# Side-chain swaps in a nanobody against a polymer-forming cytoskeletal protein

The target is a polymer-forming cytoskeletal protein from Alphaproteobacteria.

Target sequence (possibly a single domain): MKAVHGNLDGPLALDEDIALYGRVSGGATVRSGKRFILHGTIAGDLRVEKDARAVVRGTVAGRIYNDGGRVELFGMADAIASSSRDGVTIIDPAAHVLGGGKPRSAAPRRSGTRHLPL

Starting nanobody, numbered sequentially rather than by an antibody scheme: EVQLVESGGGLVQPGGSLRLSCAASGSTSGVIAKAWYRQAPGKGRELVAGIIADVSITYADSVKGRFTISRDNAKNTLYLQMNSLRPEDTAVYYCAFVTLDGVTGKYTTYWGQGTLVTVSS

Here is the predicted structure of the unmutated complex.
């Protein structure tokens, strides 16, 4: 896994396995099959594609969108949402989610139709 | 350590307005998030509005379009402008600042003692 430091201008498409200690403006997307660990900051949204994995120990100054991957949140985000029933979202009890949103783990975005294909 | 003092609460009629202030002092260099929470009698504490890293603003659905969070970083002060107040907005309003220690990676939340807002005719 490659360690990345310093400040980067996004949006970033993460096409390799990365541990980010720096800051990214404009958001980031973890591409399918890739692994991402955030120790630093994303100023913008974080999107996690199908079969991607993100471990967020730092700060997402924006929303986390889990589009069928695995997201583990230990740090901070505005909110976290899932658009796919196939995704897994885990929010540590000590994490800071300001918007108060609970993950709808593998459920579709429509609240009354869990387990239905989209 | 961060000390927070809220002000601006009081009694107001429905439809009225109030502006809350939260003055911060102490070591504010590590502050990553600022927020207003409220707690009504017999209810849990809930987020009203928050700012992460000075760039991301969130509102509770019940206050969108009526309340505005803002800050003055030069004065280390957080504000909540509350318009079109309703009886269900009656609560103790708390200011919270969250710090991130750049060495340890630890997040710490500091709370004010609260300011009472009562909306009644």
């Amino acid at each position: 896994m490659k360690a990345v430091h310093g400040n980067l201008d996004g949006p970033l498409a993460l096409d390799e396995d990365i541990a980010l200690y720096g800051r990214v403006s404009g958001g980031a997307t973890v591409r399918s099959g890739k692994r991402f660990i955030l120790h630093g900051t994303i100023a913008g949204d974080l999107r996690v594609e199908k079969d991607a994995r993100a471990v967020v120990r730092g700060t997402v100054a924006g929303r986390i969108y889990n589009d069928g991957g695995r997201v583990e949140l230990f740090g901070m985000a505005d909110a976290i949402a899932s658009s796919s029933r196939d995704g897994v979202t885990i929010i540590d009890p000590a994490a800071h989610v300001l918007g108060g949103g609970k993950p709808r783990s593998a459920a579709p975005r429509r609240s009354g139709t869990r387990h239905l294909p989209l | 350590e961060v000390q927070l003092v809220e002000s601006g609460g009081g009694l107001v009629q429905p439809g009225g307005s109030l502006r809350l202030s939260c003055a911060a002092s102490g070591s504010t260099s590590g502050v990553i998030a600022k927020a207003w929470y409220r707690q009504a009698p017999g209810k849990g504490r809930e987020l009203v509005a928050g700012i992460i890293a000075d760039v991301s603003i969130t509102y509770a659905d019940s206050v969108k379009g009526r309340f505005t969070i803002s800050r003055d970083n030069a004065k280390n002060t957080l504000y909540l402008q509350m318009n079109s107040l309703r009886p269900e907005d009656t609560a103790v309003y708390y200011c919270a600042f969250v710090t991130l220690d750049g060495v340890t990676g630890k997040y710490t939340t500091y709370w004010g003692q609260g300011t009472l807002v009562t909306v009644s005719s």

All structures and binding effects described here are computed, and none has been measured.

## Step 1: G30D

In a word, the predicted effect of G30D is neutral. Position 30 lies in the binder's CDR1 loop and makes no lasting contact with the target as either glycine or aspartate, so the added charge presumably has no partner. The starting design remains the baseline.

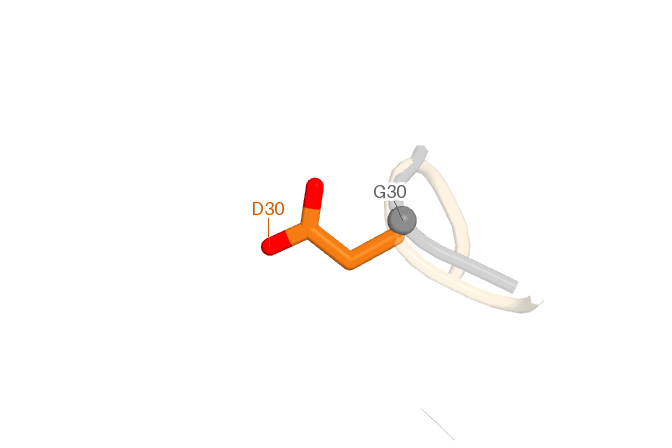
G30D is shown with no target residue near enough to draw; in all close-ups the old side chain is gray, the new one orange and target residues blue. These views use one predicted model apiece and draw its polar contacts as dashes; a bond that most other predictions lack is treated as absent in the text.

## Step 2: I52Q

Judged against the baseline, the I52Q variant has a looser predicted hold on the target. Ile52, in CDR2, rests against the target's Ala61, Met76, Ala77, Asp78 and Leu98. With glutamine, the binder cannot be placed reliably. A long, flexible polar side chain may suit this largely nonpolar patch poorly, and the swap is dropped.

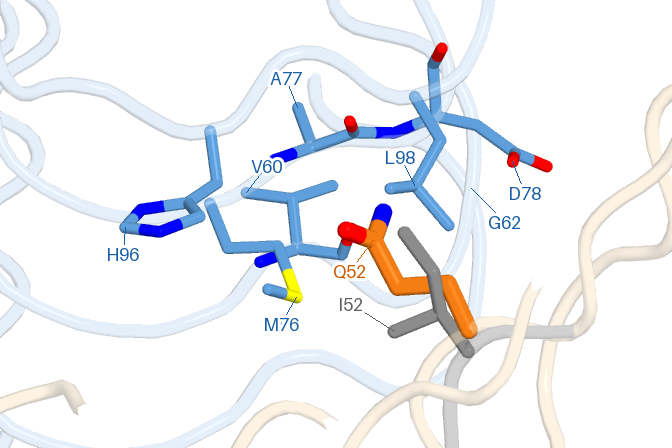
The I52Q variant is overlaid on the earlier pose, near target residues including Met76, Asp78 and Leu98.

## Step 3: I52N

The modelled interface after I52N is much more stable. Asn52 keeps contact with the target's Ala61, Met76, Asp78 and Leu98, and adds hydrogen bonds to Asp78 and the backbone of Val60. The binder repositions, and its Ile32 loses close contact with target Met76. One carbon shorter than glutamine, asparagine seems to hold its amide at the right distance for the polar groups in this patch. This variant becomes the baseline.

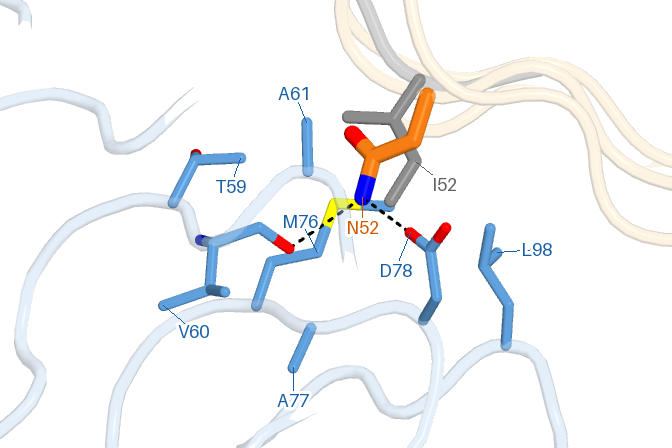
I52N is shown in the new pose with target residues including Val60, Ala61, Met76 and Asp78.

## Step 4: D101I

The main point about D101I is that it greatly weakens the predicted interaction. Neither side chain at this CDR3 position touches the target consistently, yet the binder moves. Its Leu47 leaves target Gly99, and its Thr58 and Tyr107 lose hydrogen bonds to target Asp78 and the Gly58 backbone, respectively. The effect appears indirect, perhaps through the shape of the loop. Asp101 stays.

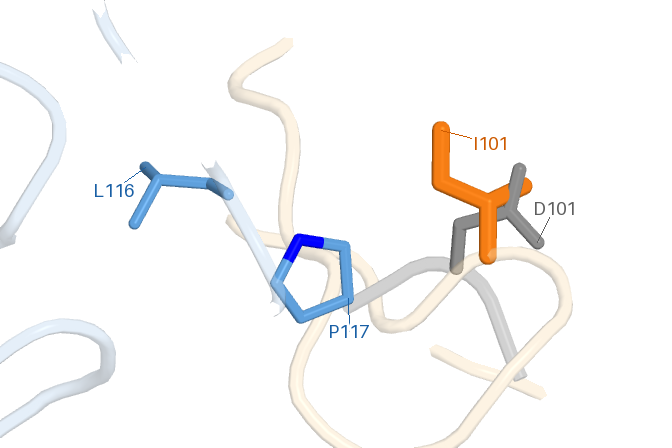
D101I is shown with target residues Leu116 and Pro117.

## Step 5: V55T

Should the binder carry V55T, its affinity is expected to fall sharply. Val55, in CDR2, only grazes the target's Arg23, Ala43 and Ala61. Threonine has nearly the same shape, with a hydroxyl in place of a methyl group, but the variant has no dependable binding position. Such light contacts do not explain so large a loss. Val55 is retained.

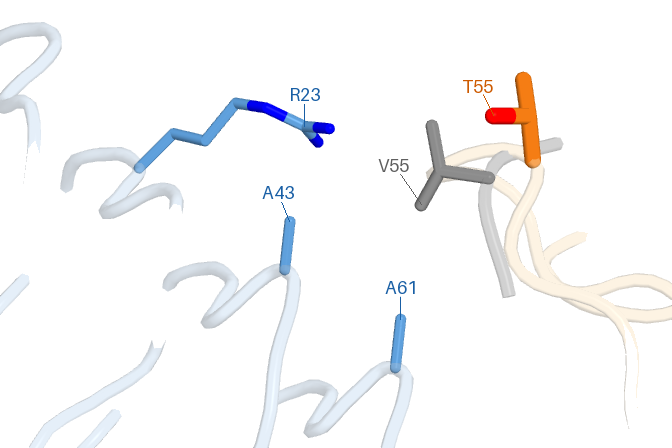
The V55T variant is overlaid on the earlier pose beside target Arg23, Ala43 and Ala61.

## Step 6: T109S

Summed up briefly, the prediction for T109S is better binding. Both threonine and serine at this CDR3 position form a hydrogen bond to target His96, and the binder adjusts its position. Removing the methyl group may let the hydroxyl approach more comfortably, although the contacts themselves do not account for the gain. The baseline now carries I52N/T109S.

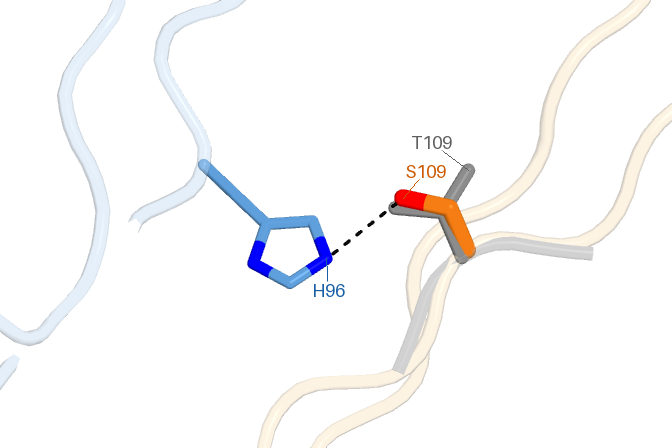
T109S is shown beside target His96.

## Step 7: S56Y

Relative to the baseline, the S56Y variant's computed grip is far looser. Ser56, in CDR2, touches target Ala61 and forms a hydrogen bond to target Asp78, two residues that the binder's Asn52 also contacts. With tyrosine, the binding geometry is uncertain. The large ring may be hard to accommodate while Asn52 occupies the same site. The baseline is unchanged.

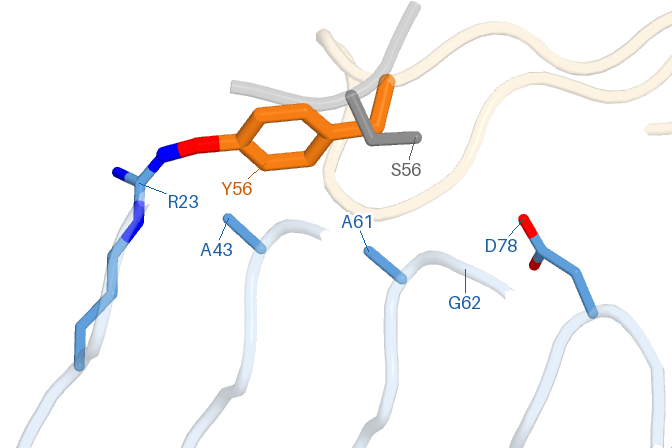
S56Y is shown with target Arg23, Ala43, Ala61, Gly62 and Asp78.

## Step 8: Y107G

After Y107G, the interface is predicted to be much less stable. Tyr107, in CDR3, lies against the target's Gly75, Met76 and His96 and forms hydrogen bonds to both the side chain and backbone of target Thr59. Glycine removes the ring and hydroxyl together, and no reliable complex emerges. This suggests that the tyrosine is an anchor, and it is kept.

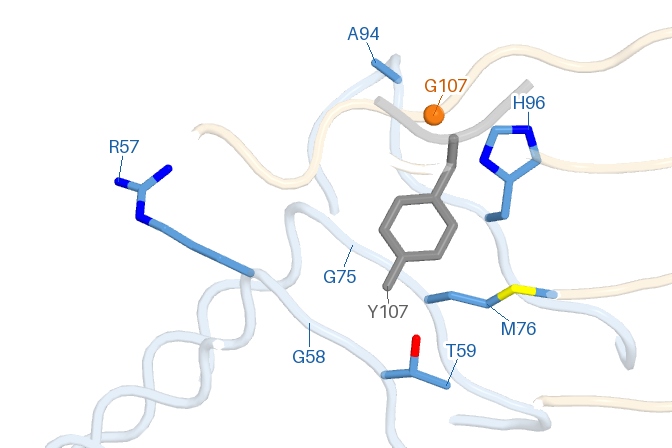
Y107G is shown with target residues including Thr59, Gly75, Met76 and His96.

## Step 9: V98P

The key result for V98P is a much weaker modelled interaction. Like valine, proline at this CDR3 position contacts target Met76 and His96, but the binder settles differently. Its framework Tyr37 trades a hydrogen bond to the target's Leu98 backbone for one to His96, and its Ile32 gains contact with target Thr59. Meanwhile, binder Leu47 loses target Gly99, and binder Asn52 fits less closely against target Asp78. Proline restricts the backbone and lacks an amide hydrogen, so it may distort the base of the loop. The swap is discarded.

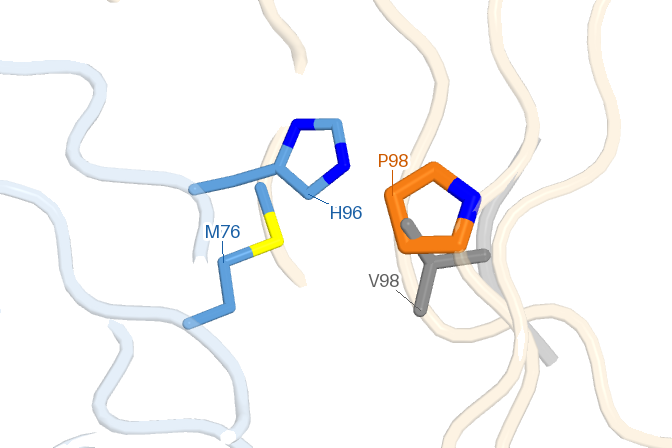
V98P is shown in the new pose with target Met76 and His96.

## Step 10: N52L/S56K/S109T

If the binder takes N52L/S56K/S109T, its predicted affinity drops steeply. Leucine cannot make the side-chain hydrogen bonds of Asn52, lysine replaces the small serine bonded to target Asp78, and threonine reverses the favorable swap beside target His96. Lysine could in principle pair with an aspartate, but the variant cannot be positioned with any certainty. The loss cannot be assigned to one swap, and none is kept.

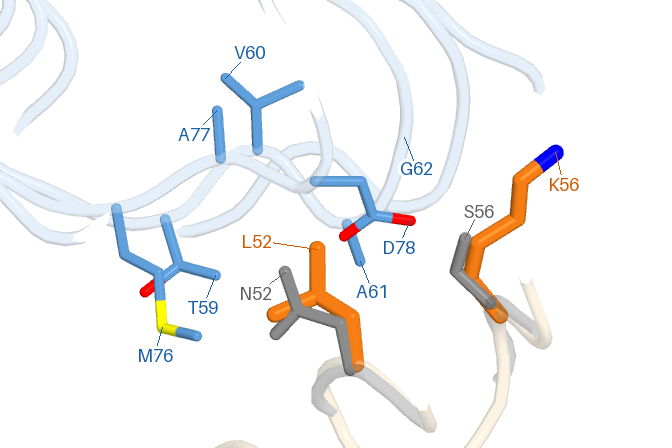
N52L and S56K are overlaid on the earlier pose, near target residues including Val60, Ala61 and Asp78.

## Step 11: I32V/S56K/Y107S

In short, the forecast for I32V/S56K/Y107S is far worse. In the baseline, CDR1 residue Ile32 only brushes target Thr59 and Met76, whereas Ser56 and Tyr107 both supply hydrogen bonds. The variant has no well-defined placement. Removal of the tyrosine ring is a plausible cause, given step 8, but the other swaps may contribute. The baseline stands.

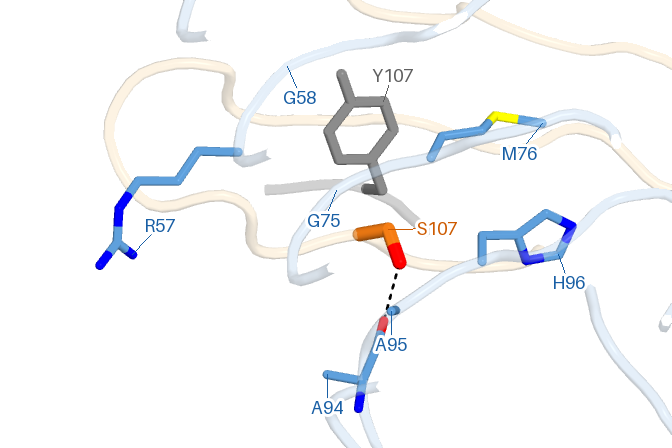
Y107S is shown with target residues including Gly58, Gly75, Met76 and His96.

## Step 12: N52L

Compared with the baseline, the N52L variant is predicted to hold the target less firmly. In a shifted complex, Leu52 touches the target's Thr59, Ala61, Met76, Ala77 and Asp78. It loses contact with target Leu98, along with the hydrogen bonds to Asp78 and the Val60 backbone. Nonpolar contact apparently does not make up for those bonds in this setting, so Asn52 stays.

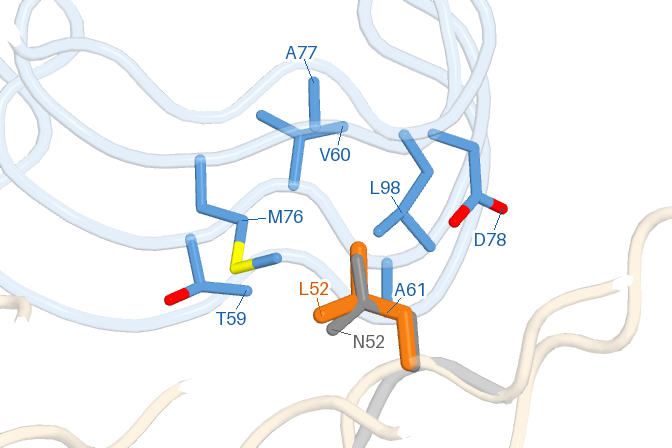
N52L is shown in the new pose with target residues including Thr59, Val60, Met76 and Asp78.

## Step 13: G30D/N52I/S56Y

With G30D/N52I/S56Y, the computed interface is far more stable. Asp30 has no regular target partner. The restored Ile52 gives up the asparagine's hydrogen bonds and its contact with target Met76, but still touches target Ala61, Asp78 and Leu98. Tyr56 retains the serine's hydrogen bond to target Asp78 and spreads across Ala61, Gly62 and Asp78. As the binder resettles, its Ile32 regains target Met76 and its Thr58 draws against target Asp78.

S56Y alone is strongly unfavorable on the same baseline (step 7), so its effect depends on the accompanying swaps. Ile52 may permit a placement that suits the ring, although a role for Asp30 is not excluded. All three swaps enter the baseline, joining Ser109.

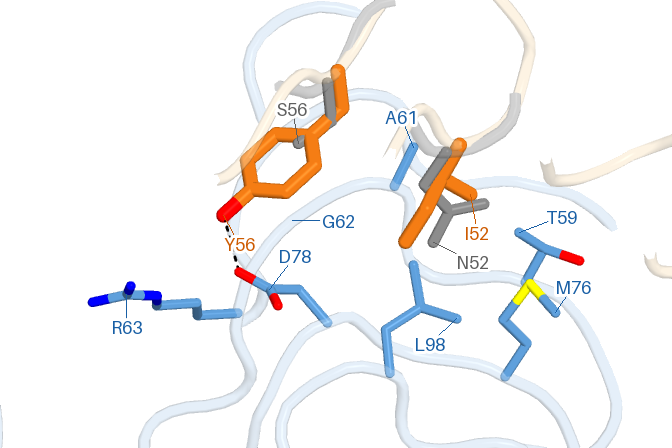
N52I and S56Y are shown with target residues including Ala61, Gly62, Asp78 and Leu98.

## Step 14: Y56F/T58S/Y107F

The notable effect of Y56F/T58S/Y107F is a large weakening of the predicted interaction. Both tyrosines lose their hydroxyls, and the binder shifts. Phe56 leaves target Gly62 and Asp78 for Arg23, Thr41 and Ala43, keeping Ala61. Phe107 still touches target Met76 and His96 but moves toward Ala94 and Ala95, with no hydrogen bonds to Gly58 or Thr59. Ser58, in CDR2, preserves the hydrogen bond to target Asp78 but not the snug fit. The hydroxyls probably help locate both rings, though no swap is isolated here. None is adopted.

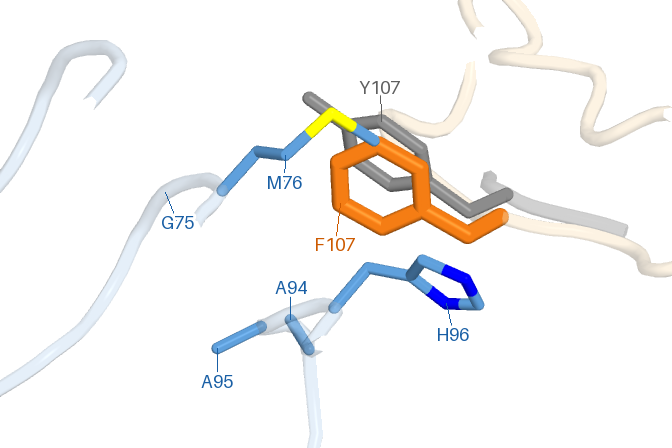
Y107F is shown in the new pose with target Gly75, Met76, Ala94, Ala95 and His96.

## Step 15: Y107N

Should Y107N be introduced, modelled affinity falls markedly. Asn107 forms a hydrogen bond to the backbone of target Ala94 but reproduces none of the tyrosine's contacts. In the altered complex, the binder's Ile32 and Leu100 meet target Thr59, while its Tyr37, Leu47 and Thr58 lose interactions with target Leu98, Gly99 and Asp78, respectively. Asparagine seems too short to span the site, and Tyr107 is retained.

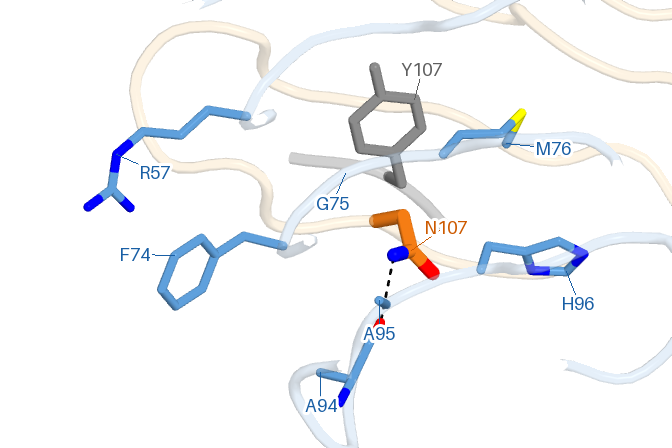
Y107N is shown with target residues including Gly75, Met76, Ala94 and His96.

## Step 16: A33W/Y56L/Y107V

Put simply, A33W/Y56L/Y107V is predicted to bind far worse, with no trustworthy arrangement of the complex. Tryptophan adds considerable bulk where CDR1 residue Ala33 meets target Met76. Leucine and valine cannot supply the tyrosines' hydrogen bonds to target Asp78, Gly58 and Thr59. Crowding and lost bonds are both possible causes, and the baseline is kept.

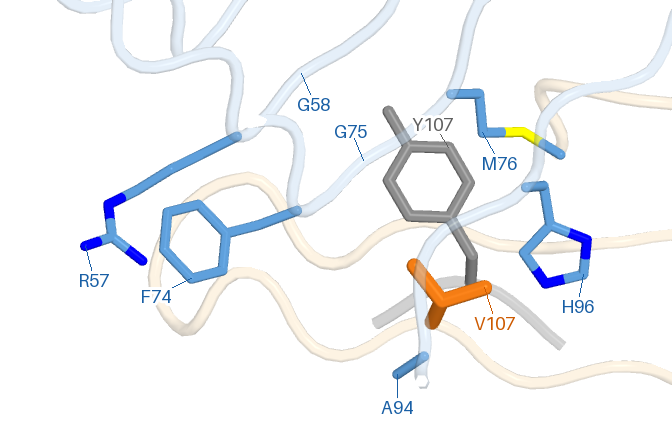
Y107V is shown with target residues including Gly58, Gly75, Met76 and His96.

## Step 17: I57T/V103I/S109T

Set against the baseline, the I57T/V103I/S109T variant has a much looser expected hold. Positions 57 in CDR2 and 103 in CDR3 make no persistent target contact before or after. Thr109 only skims target His96, without the serine's hydrogen bond. The binder also moves: its Tyr56 loses target Gly62 and Asp78 and gains Ala43, while its Ile52 trades target Asp78 for Met76. The result agrees with the preference for serine in step 6, but indirect effects of the other swaps cannot be separated. All three are dropped.

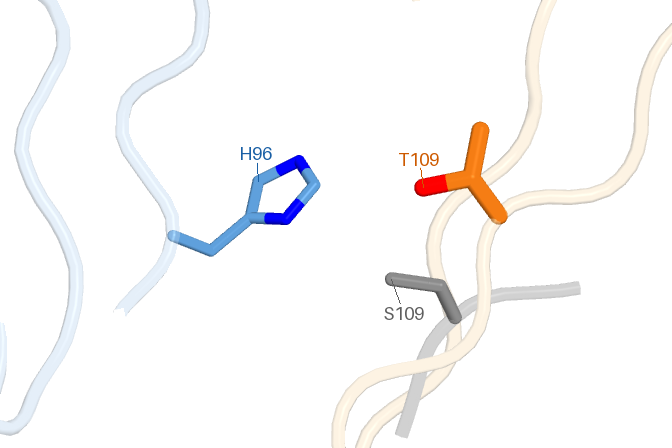
S109T is shown beside target His96.

## Step 18: Y107S

The interface after Y107S is far less stable in the model. Like asparagine, serine forms a hydrogen bond to the target's Ala94 backbone and loses the contacts with Gly58, Thr59, Gly75, Met76 and His96. The binder's Ile32 trades target Met76 for Thr59, while its Ile52 and Leu100 pick up target Met76 and Gly58, respectively. These additions apparently cannot replace the ring and its hydrogen bonds, so the baseline holds.

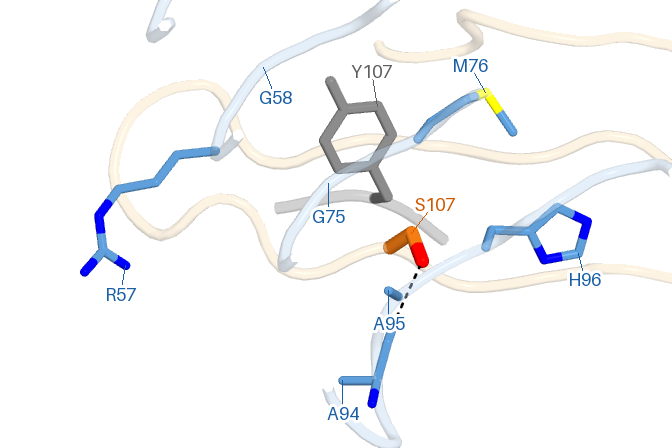
Y107S is shown with target residues including Gly58, Met76, Ala94 and His96.

## Final design

The best design is the step 13 variant, which differs from the start by G30D/S56Y/T109S. It is predicted to bind far better than the starting nanobody, and its interface is modelled with confidence.

Final sequence: EVQLVESGGGLVQPGGSLRLSCAASGSTSDVIAKAWYRQAPGKGRELVAGIIADVYITYADSVKGRFTISRDNAKNTLYLQMNSLRPEDTAVYYCAFVTLDGVTGKYTSYWGQGTLVTVSS

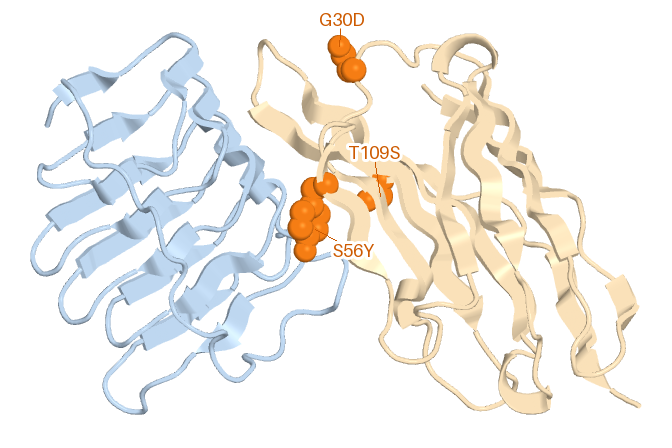
The final complex is shown with the target pale blue, the binder pale orange and the side chains that differ from the start as orange spheres.

## What the predictions favor against this target

In CDR3, the predictions favor tyrosine at position 107, with its ring against target Gly75, Met76 and His96 and hydrogen bonds to target Gly58 and Thr59. Every variant lacking it fares far worse. Position 109 is best served by a small hydroxyl side chain, serine over threonine, facing target His96.

In CDR2, positions 52 and 56 are best chosen together. With Ser56, asparagine is the preferred residue at 52, ahead of isoleucine, leucine and glutamine. The best predicted arrangement instead pairs Ile52 with Tyr56, tested alongside Asp30. It combines nonpolar contact at target Ala61 and Leu98 with hydrogen bonds from binder Tyr56 and Thr58 to target Asp78.

Around these anchors, the binder's nonpolar Ile32, Ala33 and Val98 cover target Met76. Framework Tyr37 forms a hydrogen bond to the target's Leu98 backbone, and framework Leu47 lies against target Leu98 and Gly99. Binder Lys64 sits near the like-charged target Arg63, a possible repulsion that remains untested.

The predictions argue against replacing Tyr107, combining Tyr56 with Asn52, or placing proline at binder position 98. They also disfavor V55T and D101I, which show that a residue with little or no target contact is not necessarily free to change.